# Interface edits in a nanobody designed against trafficking protein particle complex subunit 2-like protein

The target is trafficking protein particle complex subunit 2-like protein from Dictyostelium discoideum.

Target sequence: MKKIVCVAIVGKGNNPLFIQDFSSSITDENKLKLHYIVHCSLDIIEDKPGSNKKLPSDMYLGLLYPTEDYKVYGYLTNTKIKFIIVVLDTSDIKDSDLKLFFKRLQTLFINTTSNPFYKPNSKVESKKFLQEVTNLVPSL

Starting nanobody (VHH), numbered sequentially rather than by an antibody scheme: QVQLQESGGGLVQPGGSLRLSCAASGFSRKMFELSWVRQAPGEGREWVSSILVDFGSIYYADSVKGRFTIARDNVKNTLYLLMDSLKSDDTAVYYCARRNFKGPGALSWGQGTQVTVSS

Folding the sequences together gives this model.
Amino acid sequence: MKKIVCVAIVGKGNNPLFIQDFSSSITDENKLKLHYIVHCSLDIIEDKPGSNKKLPSDMYLGLLYPTEDYKVYGYLTNTKIKFIIVVLDTSDIKDSDLKLFFKRLQTLFINTTSNPFYKPNSKVESKKFLQEVTNLVPSL
Amino acid sequence: QVQLQESGGGLVQPGGSLRLSCAASGFSRKMFELSWVRQAPGEGREWVSSILVDFGSIYYADSVKGRFTIARDNVKNTLYLLMDSLKSDDTAVYYCARRNFKGPGALSWGQGTQVTVSS
Repeated sequence: MKKIVCVAIVGKGNNPLFIQDFSSSITDENKLKLHYIVHCSLDIIEDKPGSNKKLPSDMYLGLLYPTEDYKVYGYLTNTKIKFIIVVLDTSDIKDSDLKLFFKRLQTLFINTTSNPFYKPNSKVESKKFLQEVTNLVPSL
Repeated sequence: QVQLQESGGGLVQPGGSLRLSCAASGFSRKMFELSWVRQAPGEGREWVSSILVDFGSIYYADSVKGRFTIARDNVKNTLYLLMDSLKSDDTAVYYCARRNFKGPGALSWGQGTQVTVSS
């Protein structure tokens, strides 16, 4: 059973770079719900102490907030890129596993955005990147 | 605070078409979502369609997908719902709504416009 239902990557200006639904649902209503969850996460990240300061390193934010069905975790890079994952609330996941997952996700993101044909701060539409994230999701 | 006014409802036969409009006036801040919601007699409100402003994504309820089209005119500050192939089940009061990014009064509703589909 997949624990992760959504992976999102959001740029410095809160612009969407990547969002992928890994849930079993295919309805537009449920996809909209995941967008609401990601949207609320951005507010929570902006309200955290030090979020608007130059950071010396990347920062695992931990649990941003729970919902009825999900837990939402965050990670903020020193360049203000936001990684957000949404997991099933019934999941029992250690912080060390989440930190490792975010580090691996960050590596995939850096590799794909280092491509000379990638336009900086644009949506990530690489099929290879999507496949790599899809392969990473079950590791949690 | 933004004020929303729907128009364009009316009586149509099954298979007919209507275009609903939602004009906004007053003060408006950063928007997250523009949407249409409907309420049939004796029923709760049912989500119909949304535009997510920052993502540019458009979503439809399964019951209207392929028949309804949501559209936005930023210059006129107007939201539209183009309804084709109308069925009796589409009979409802249709409301537009705006959800702002953050802050007091995050969700604003209009007064509604009646759509009636009958032979």

Every structure and effect on binding described here is a computational prediction, not a measurement.

## CDR2 and CDR3 around target His35, Tyr36 and His39

Candidate 1 carries the binder edits Leu52Phe, Phe55Trp and Lys102Arg. In CDR2, Leu52 rests against target Leu32 and His35, and Phe55 against Pro16 and Ile19; in CDR3, Lys102 touches target Asp43. Predicted binding is essentially unchanged, so the starting sequence remains the working design. Phe52 additionally reaches target Tyr36 and His39, Trp55 hydrogen-bonds to the Asn14 backbone, and Arg102 forms salt bridges with Asp43 and Asp47. Losses may offset these gains: binder Phe32 leaves target Tyr36 and His39, and binder Phe101 loses its backbone hydrogen bond to His39.

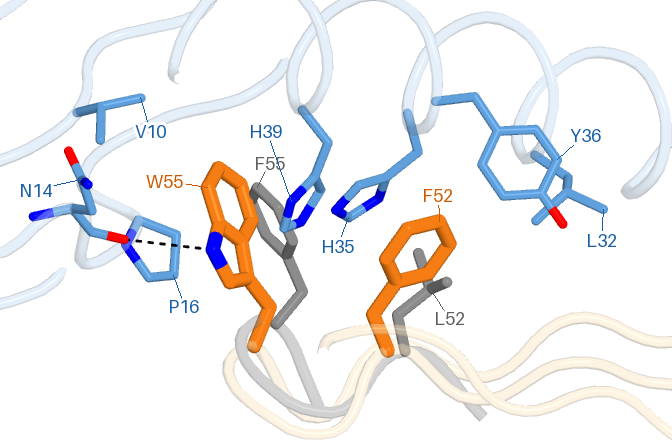
Phe55Trp and Leu52Phe near target Asn14, Pro16, His35, Tyr36 and His39, with old side chains gray, new ones orange and target residues blue. These views use one predicted model apiece and draw its polar contacts as dashes; the description keeps to bonds found in a majority of the models.

Candidate 2 pairs Phe55Trp with Phe101Lys, replacing the rings that meet target Pro16 and Ile19 from CDR2 and target His39 from CDR3. The pair is predicted to strengthen binding and enters the working design. In a shifted pose, Trp55 contacts target Val10, Pro16, Ile19, Val38 and His39 and hydrogen-bonds to the Asn14 backbone. Binder Asp54 gains a hydrogen bond to His39, Glu33 loses one to Tyr36, and Lys101 only grazes Tyr36. An indole, with its broad face and NH donor, plausibly suits this largely nonpolar patch, although neither edit is tested alone.

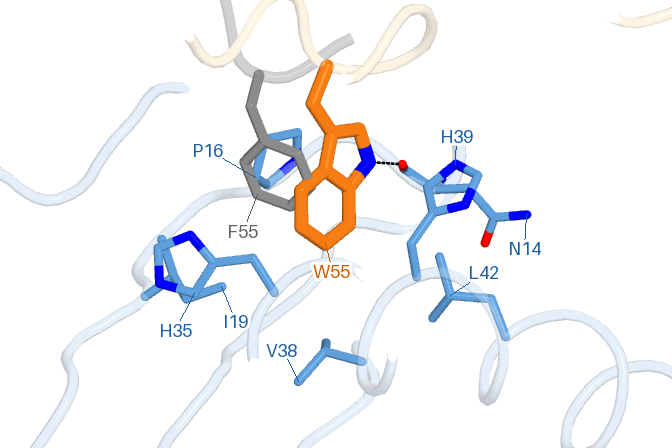
Phe55Trp with target Asn14, Pro16, Ile19, Val38 and His39.

Candidate 3 combines Leu52Phe with Gly103Arg. Leu52 lies against target Leu32, His35 and Tyr36, while Gly103 in CDR3 just brushes Tyr36. This candidate comes out behind in the prediction and is set aside. Both new residues keep their predecessors' partners. Elsewhere, binder Pro104 gains contact with target Tyr36, but Glu33 loses packing with target Leu32, Asp54 with His39, and Trp55 with Ile19. These mixed changes do not clearly explain the result.

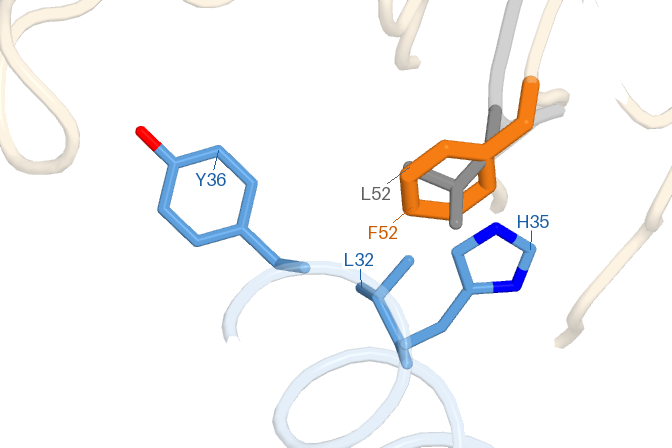
Leu52Phe beside target Leu32, His35 and Tyr36.

Candidate 4 makes Leu52Tyr and Trp55His, changing the leucine on target Leu32, His35 and Tyr36 and the tryptophan at the Asn14 and Pro16 patch. The edits are predicted to weaken binding greatly, and neither is kept. The complex is too uncertain for new contacts to be assigned. Histidine may cover the patch poorly, or the tyrosine hydroxyl may be hard to accommodate.

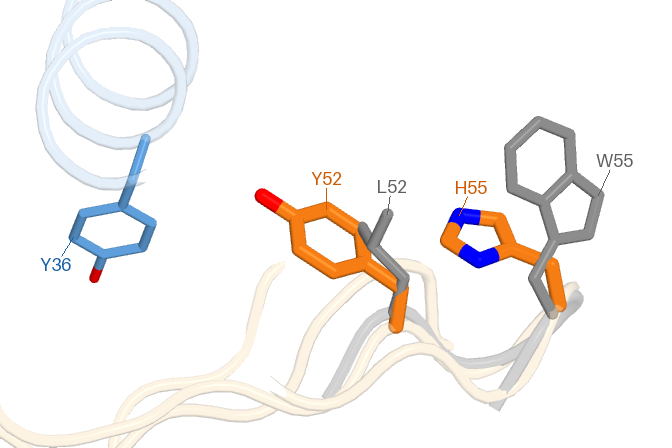
Trp55His and Leu52Tyr with target Tyr36, the old binder laid onto the new pose.

Candidate 5 joins Leu52Tyr, at the same helix-facing position, to Gly103Val, where the glycine has only marginal contact with target Tyr36. It falls far behind in the prediction, leaving the working design as it is. No reliable binding geometry emerges. Tyr52 is shared with candidate 4, which casts suspicion on it, but valine could also restrict a backbone conformation that glycine allows.

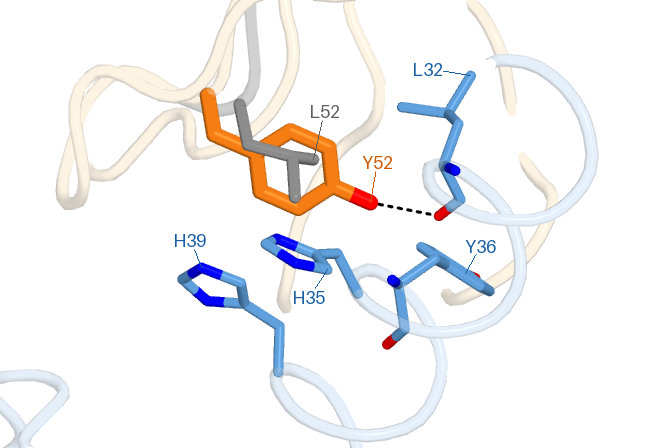
Leu52Tyr with target Leu32, His35, Tyr36 and His39.

## CDR1 and its neighbors, from target Leu32 to Asp43

Candidate 6 introduces Glu33Leu, Ile58Thr and Gly103Arg. Glu33 in CDR1 touches target Leu32, whereas Ile58 in CDR2 and Gly103 scarcely reach target Asp28 and Tyr36, respectively. The combination comes out ahead in the prediction, and all three edits are carried forward. Leu33 sits against Tyr36, Thr58 stays at the fringe of Asp28, and Arg103 has no lasting target contact. Removing a carboxylate from beside a hydrophobic helix face is a plausible explanation, though the individual contributions are unresolved.

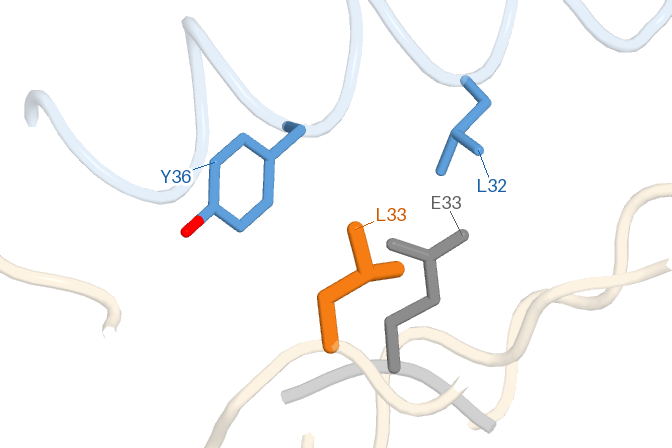
Glu33Leu with target Leu32 and Tyr36.

Candidate 7 carries Met31Tyr and Ser50Val. Met31 in CDR1 has no consistent target partner, and Ser50 in CDR2 lies against target Leu32. Much weaker binding is predicted, so both edits are dropped. The nanobody cannot be placed with confidence. A branched valine may crowd Leu32, but an effect of the added tyrosine cannot be excluded.

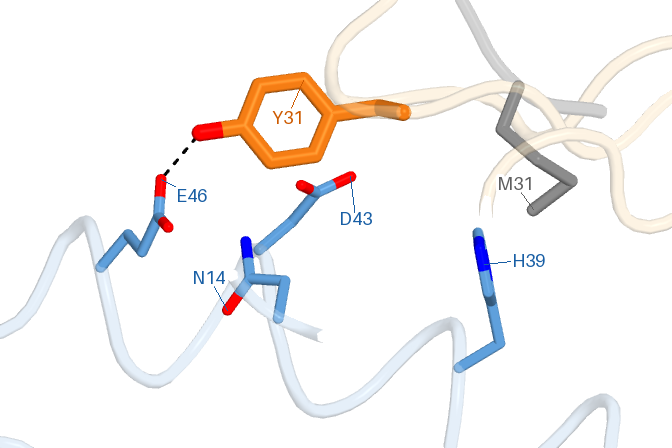
Met31Tyr with target Asn14, His39, Asp43 and Glu46.

Candidate 8 makes Lys30Asp, Met31Asp and Lys101Tyr. Neither CDR1 residue steadily touches the target, while Lys101 by now forms a salt bridge with target Asp43. The set is predicted to weaken binding and is not adopted. Tyr101 meets target Tyr36 through packing and a backbone hydrogen bond, while binder Leu33 loses Tyr36 and Ser50 loses Leu32. Giving up the salt bridge and adding negative charge against a site with acidic residues may both contribute.

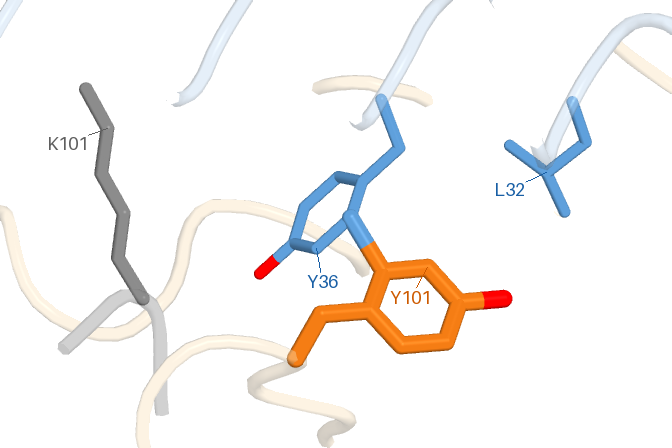
Lys101Tyr with target Leu32 and Tyr36, the old binder overlaid on the new pose.

## CDR2 between the target's Pro16 loop and Leu32 helix

Candidate 9 has the single edit Trp55Thr. The tryptophan hydrogen-bonds to the backbone of target Asn14 and contacts Pro16, Ile19, Val38 and His39. The prediction puts this candidate far behind, and Trp55 stays. No dependable pose remains to inspect. Threonine is probably too short to cover the nonpolar patch or reach the backbone, which suggests that the large ring anchors the interface.

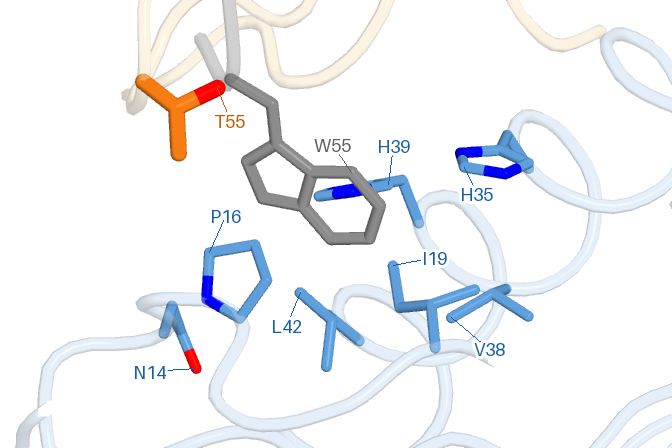
Trp55Thr with target Asn14, Pro16, Ile19, Val38 and His39.

Candidate 10 tests Ser50Tyr alone, at the serine touching target Leu32. It is predicted to weaken binding sharply, and the working design keeps its serine. The modelled complex is again unreliable. Together with candidate 7, this suggests that position 50 has little room for a bulkier side chain.

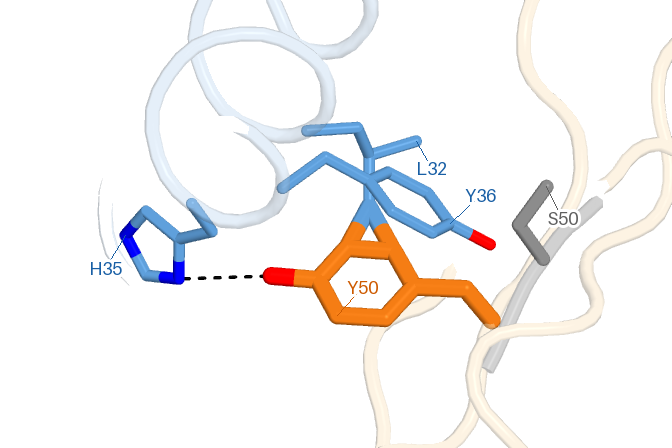
Ser50Tyr beside target Leu32, His35 and Tyr36.

Candidate 11 makes only Leu52Phe, at a leucine that currently contacts target His35 and Tyr36. It comes out ahead in the prediction and becomes the working design. Phe52 spans target Leu32, His35, Tyr36 and His39, so the ring probably covers successive helical turns more fully. The same edit accompanies no gain in candidate 1 and a loss in candidate 3. Their other edits may mask its benefit, or it may depend on the present surroundings, which include binder Leu33.

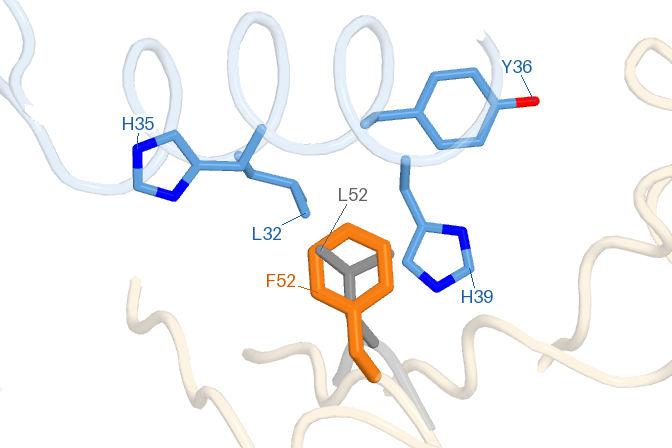
Leu52Phe with target Leu32, His35, Tyr36 and His39.

Candidate 12 combines Asp54Gln, Trp55Thr and Arg99Trp. Asp54 hydrogen-bonds to target His39, Trp55 engages Asn14, Pro16, Ile19 and His39, and Arg99 in CDR3 leans on Tyr36. Predicted binding weakens greatly, and none of the edits is retained. With no trustworthy pose, new contacts are unknown. Trp55Thr alone produces a large predicted loss in candidate 9 and could suffice here, so little can be said about the other two edits.

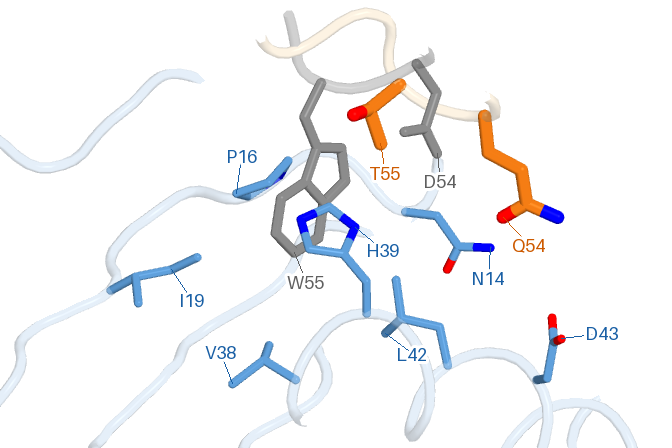
Trp55Thr and Asp54Gln with target Asn14, Pro16, Ile19, His39 and Asp43.

## CDR3 and CDR1 near target Tyr36 and Asp43

Candidate 13 pairs Lys101Tyr with Lys102Arg. Lys101 hydrogen-bonds to target His39 and forms a salt bridge with Asp43, while Lys102 has no persistent partner. The prediction is about level, and the working design is unchanged. Tyr101 contacts target Tyr36, His39 and Cys40, and Arg102 forms salt bridges with Asp43 and Glu46. The arginine may compensate by taking over the charge pairing, which does not happen in candidate 8.

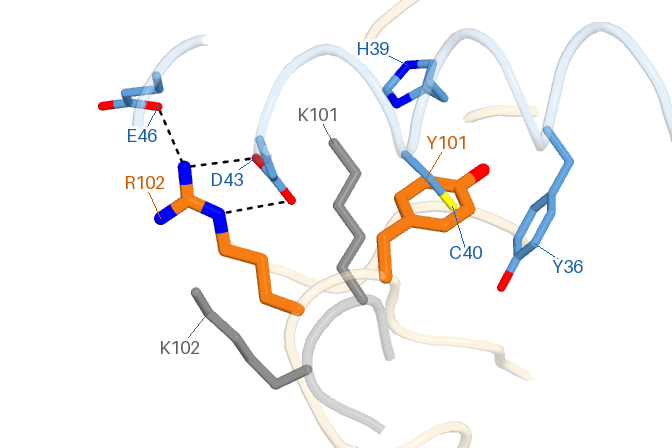
Lys101Tyr and Lys102Arg with target Tyr36, His39, Cys40, Asp43 and Glu46.

Candidate 14 carries Phe32Tyr and Arg99Gln. Binder Phe32 in CDR1 contacts target Tyr36 and His39, and Arg99 also touches Tyr36. The pair comes out slightly ahead in the prediction and is kept. Tyr32 retains only the His39 contact, and Gln99 remains against Tyr36. The contacts do not explain this small gain.

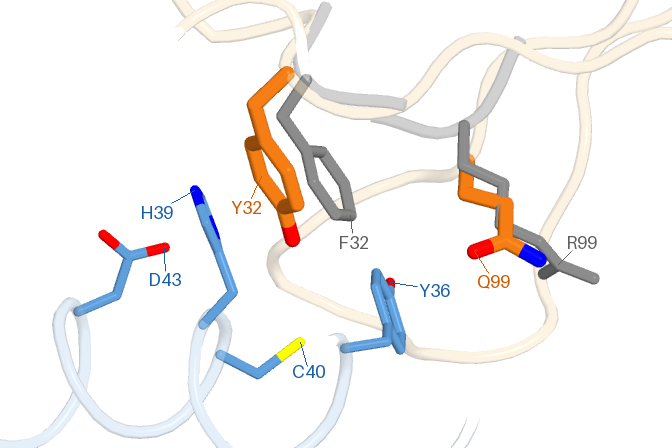
Phe32Tyr and Arg99Gln with target Tyr36, His39, Cys40 and Asp43.

## The whole interface

Candidate 14 is the best design overall, far ahead of the start in the prediction and with a confidently modelled interface. It carries Phe32Tyr, Glu33Leu, Leu52Phe, Phe55Trp, Ile58Thr, Arg99Gln, Phe101Lys and Gly103Arg.

Final sequence: QVQLQESGGGLVQPGGSLRLSCAASGFSRKMYLLSWVRQAPGEGREWVSSIFVDWGSTYYADSVKGRFTIARDNVKNTLYLLMDSLKSDDTAVYYCARQNKKRPGALSWGQGTQVTVSS

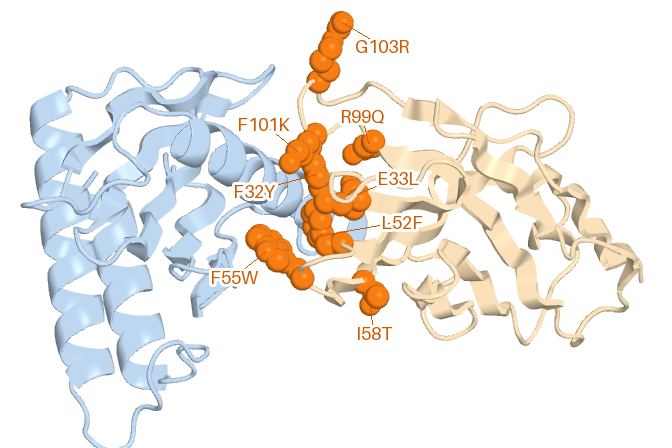
The final complex, with the target pale blue, the binder pale orange and side chains that differ from the start as orange spheres.

The predictions favor a binder that covers the target's helix face at Leu32, His35, Tyr36 and His39 and reaches the neighboring patch at Pro16 and Ile19. The clearest preferences lie in CDR2: tryptophan at 55 for nonpolar packing and a hydrogen bond to the target Asn14 backbone, phenylalanine at 52 in the final surroundings, and a small serine at 50.

Combined edits give weaker support to a hydrophobic residue at binder position 33 and a positive charge at 101 or 102 near target Asp43, although added salt bridges do not always bring a predicted gain. Binder Trp47, Tyr59, Tyr60 and Lys65 contact the target between Asp28 and His35 in both the starting and final models, but no edit tests them.

The predictions argue against shrinking position 55 or adding bulk at 50. Less certainly, they disfavor tyrosine at 52, and acidic residues at 30 and 31 combined with loss of the salt bridge to target Asp43.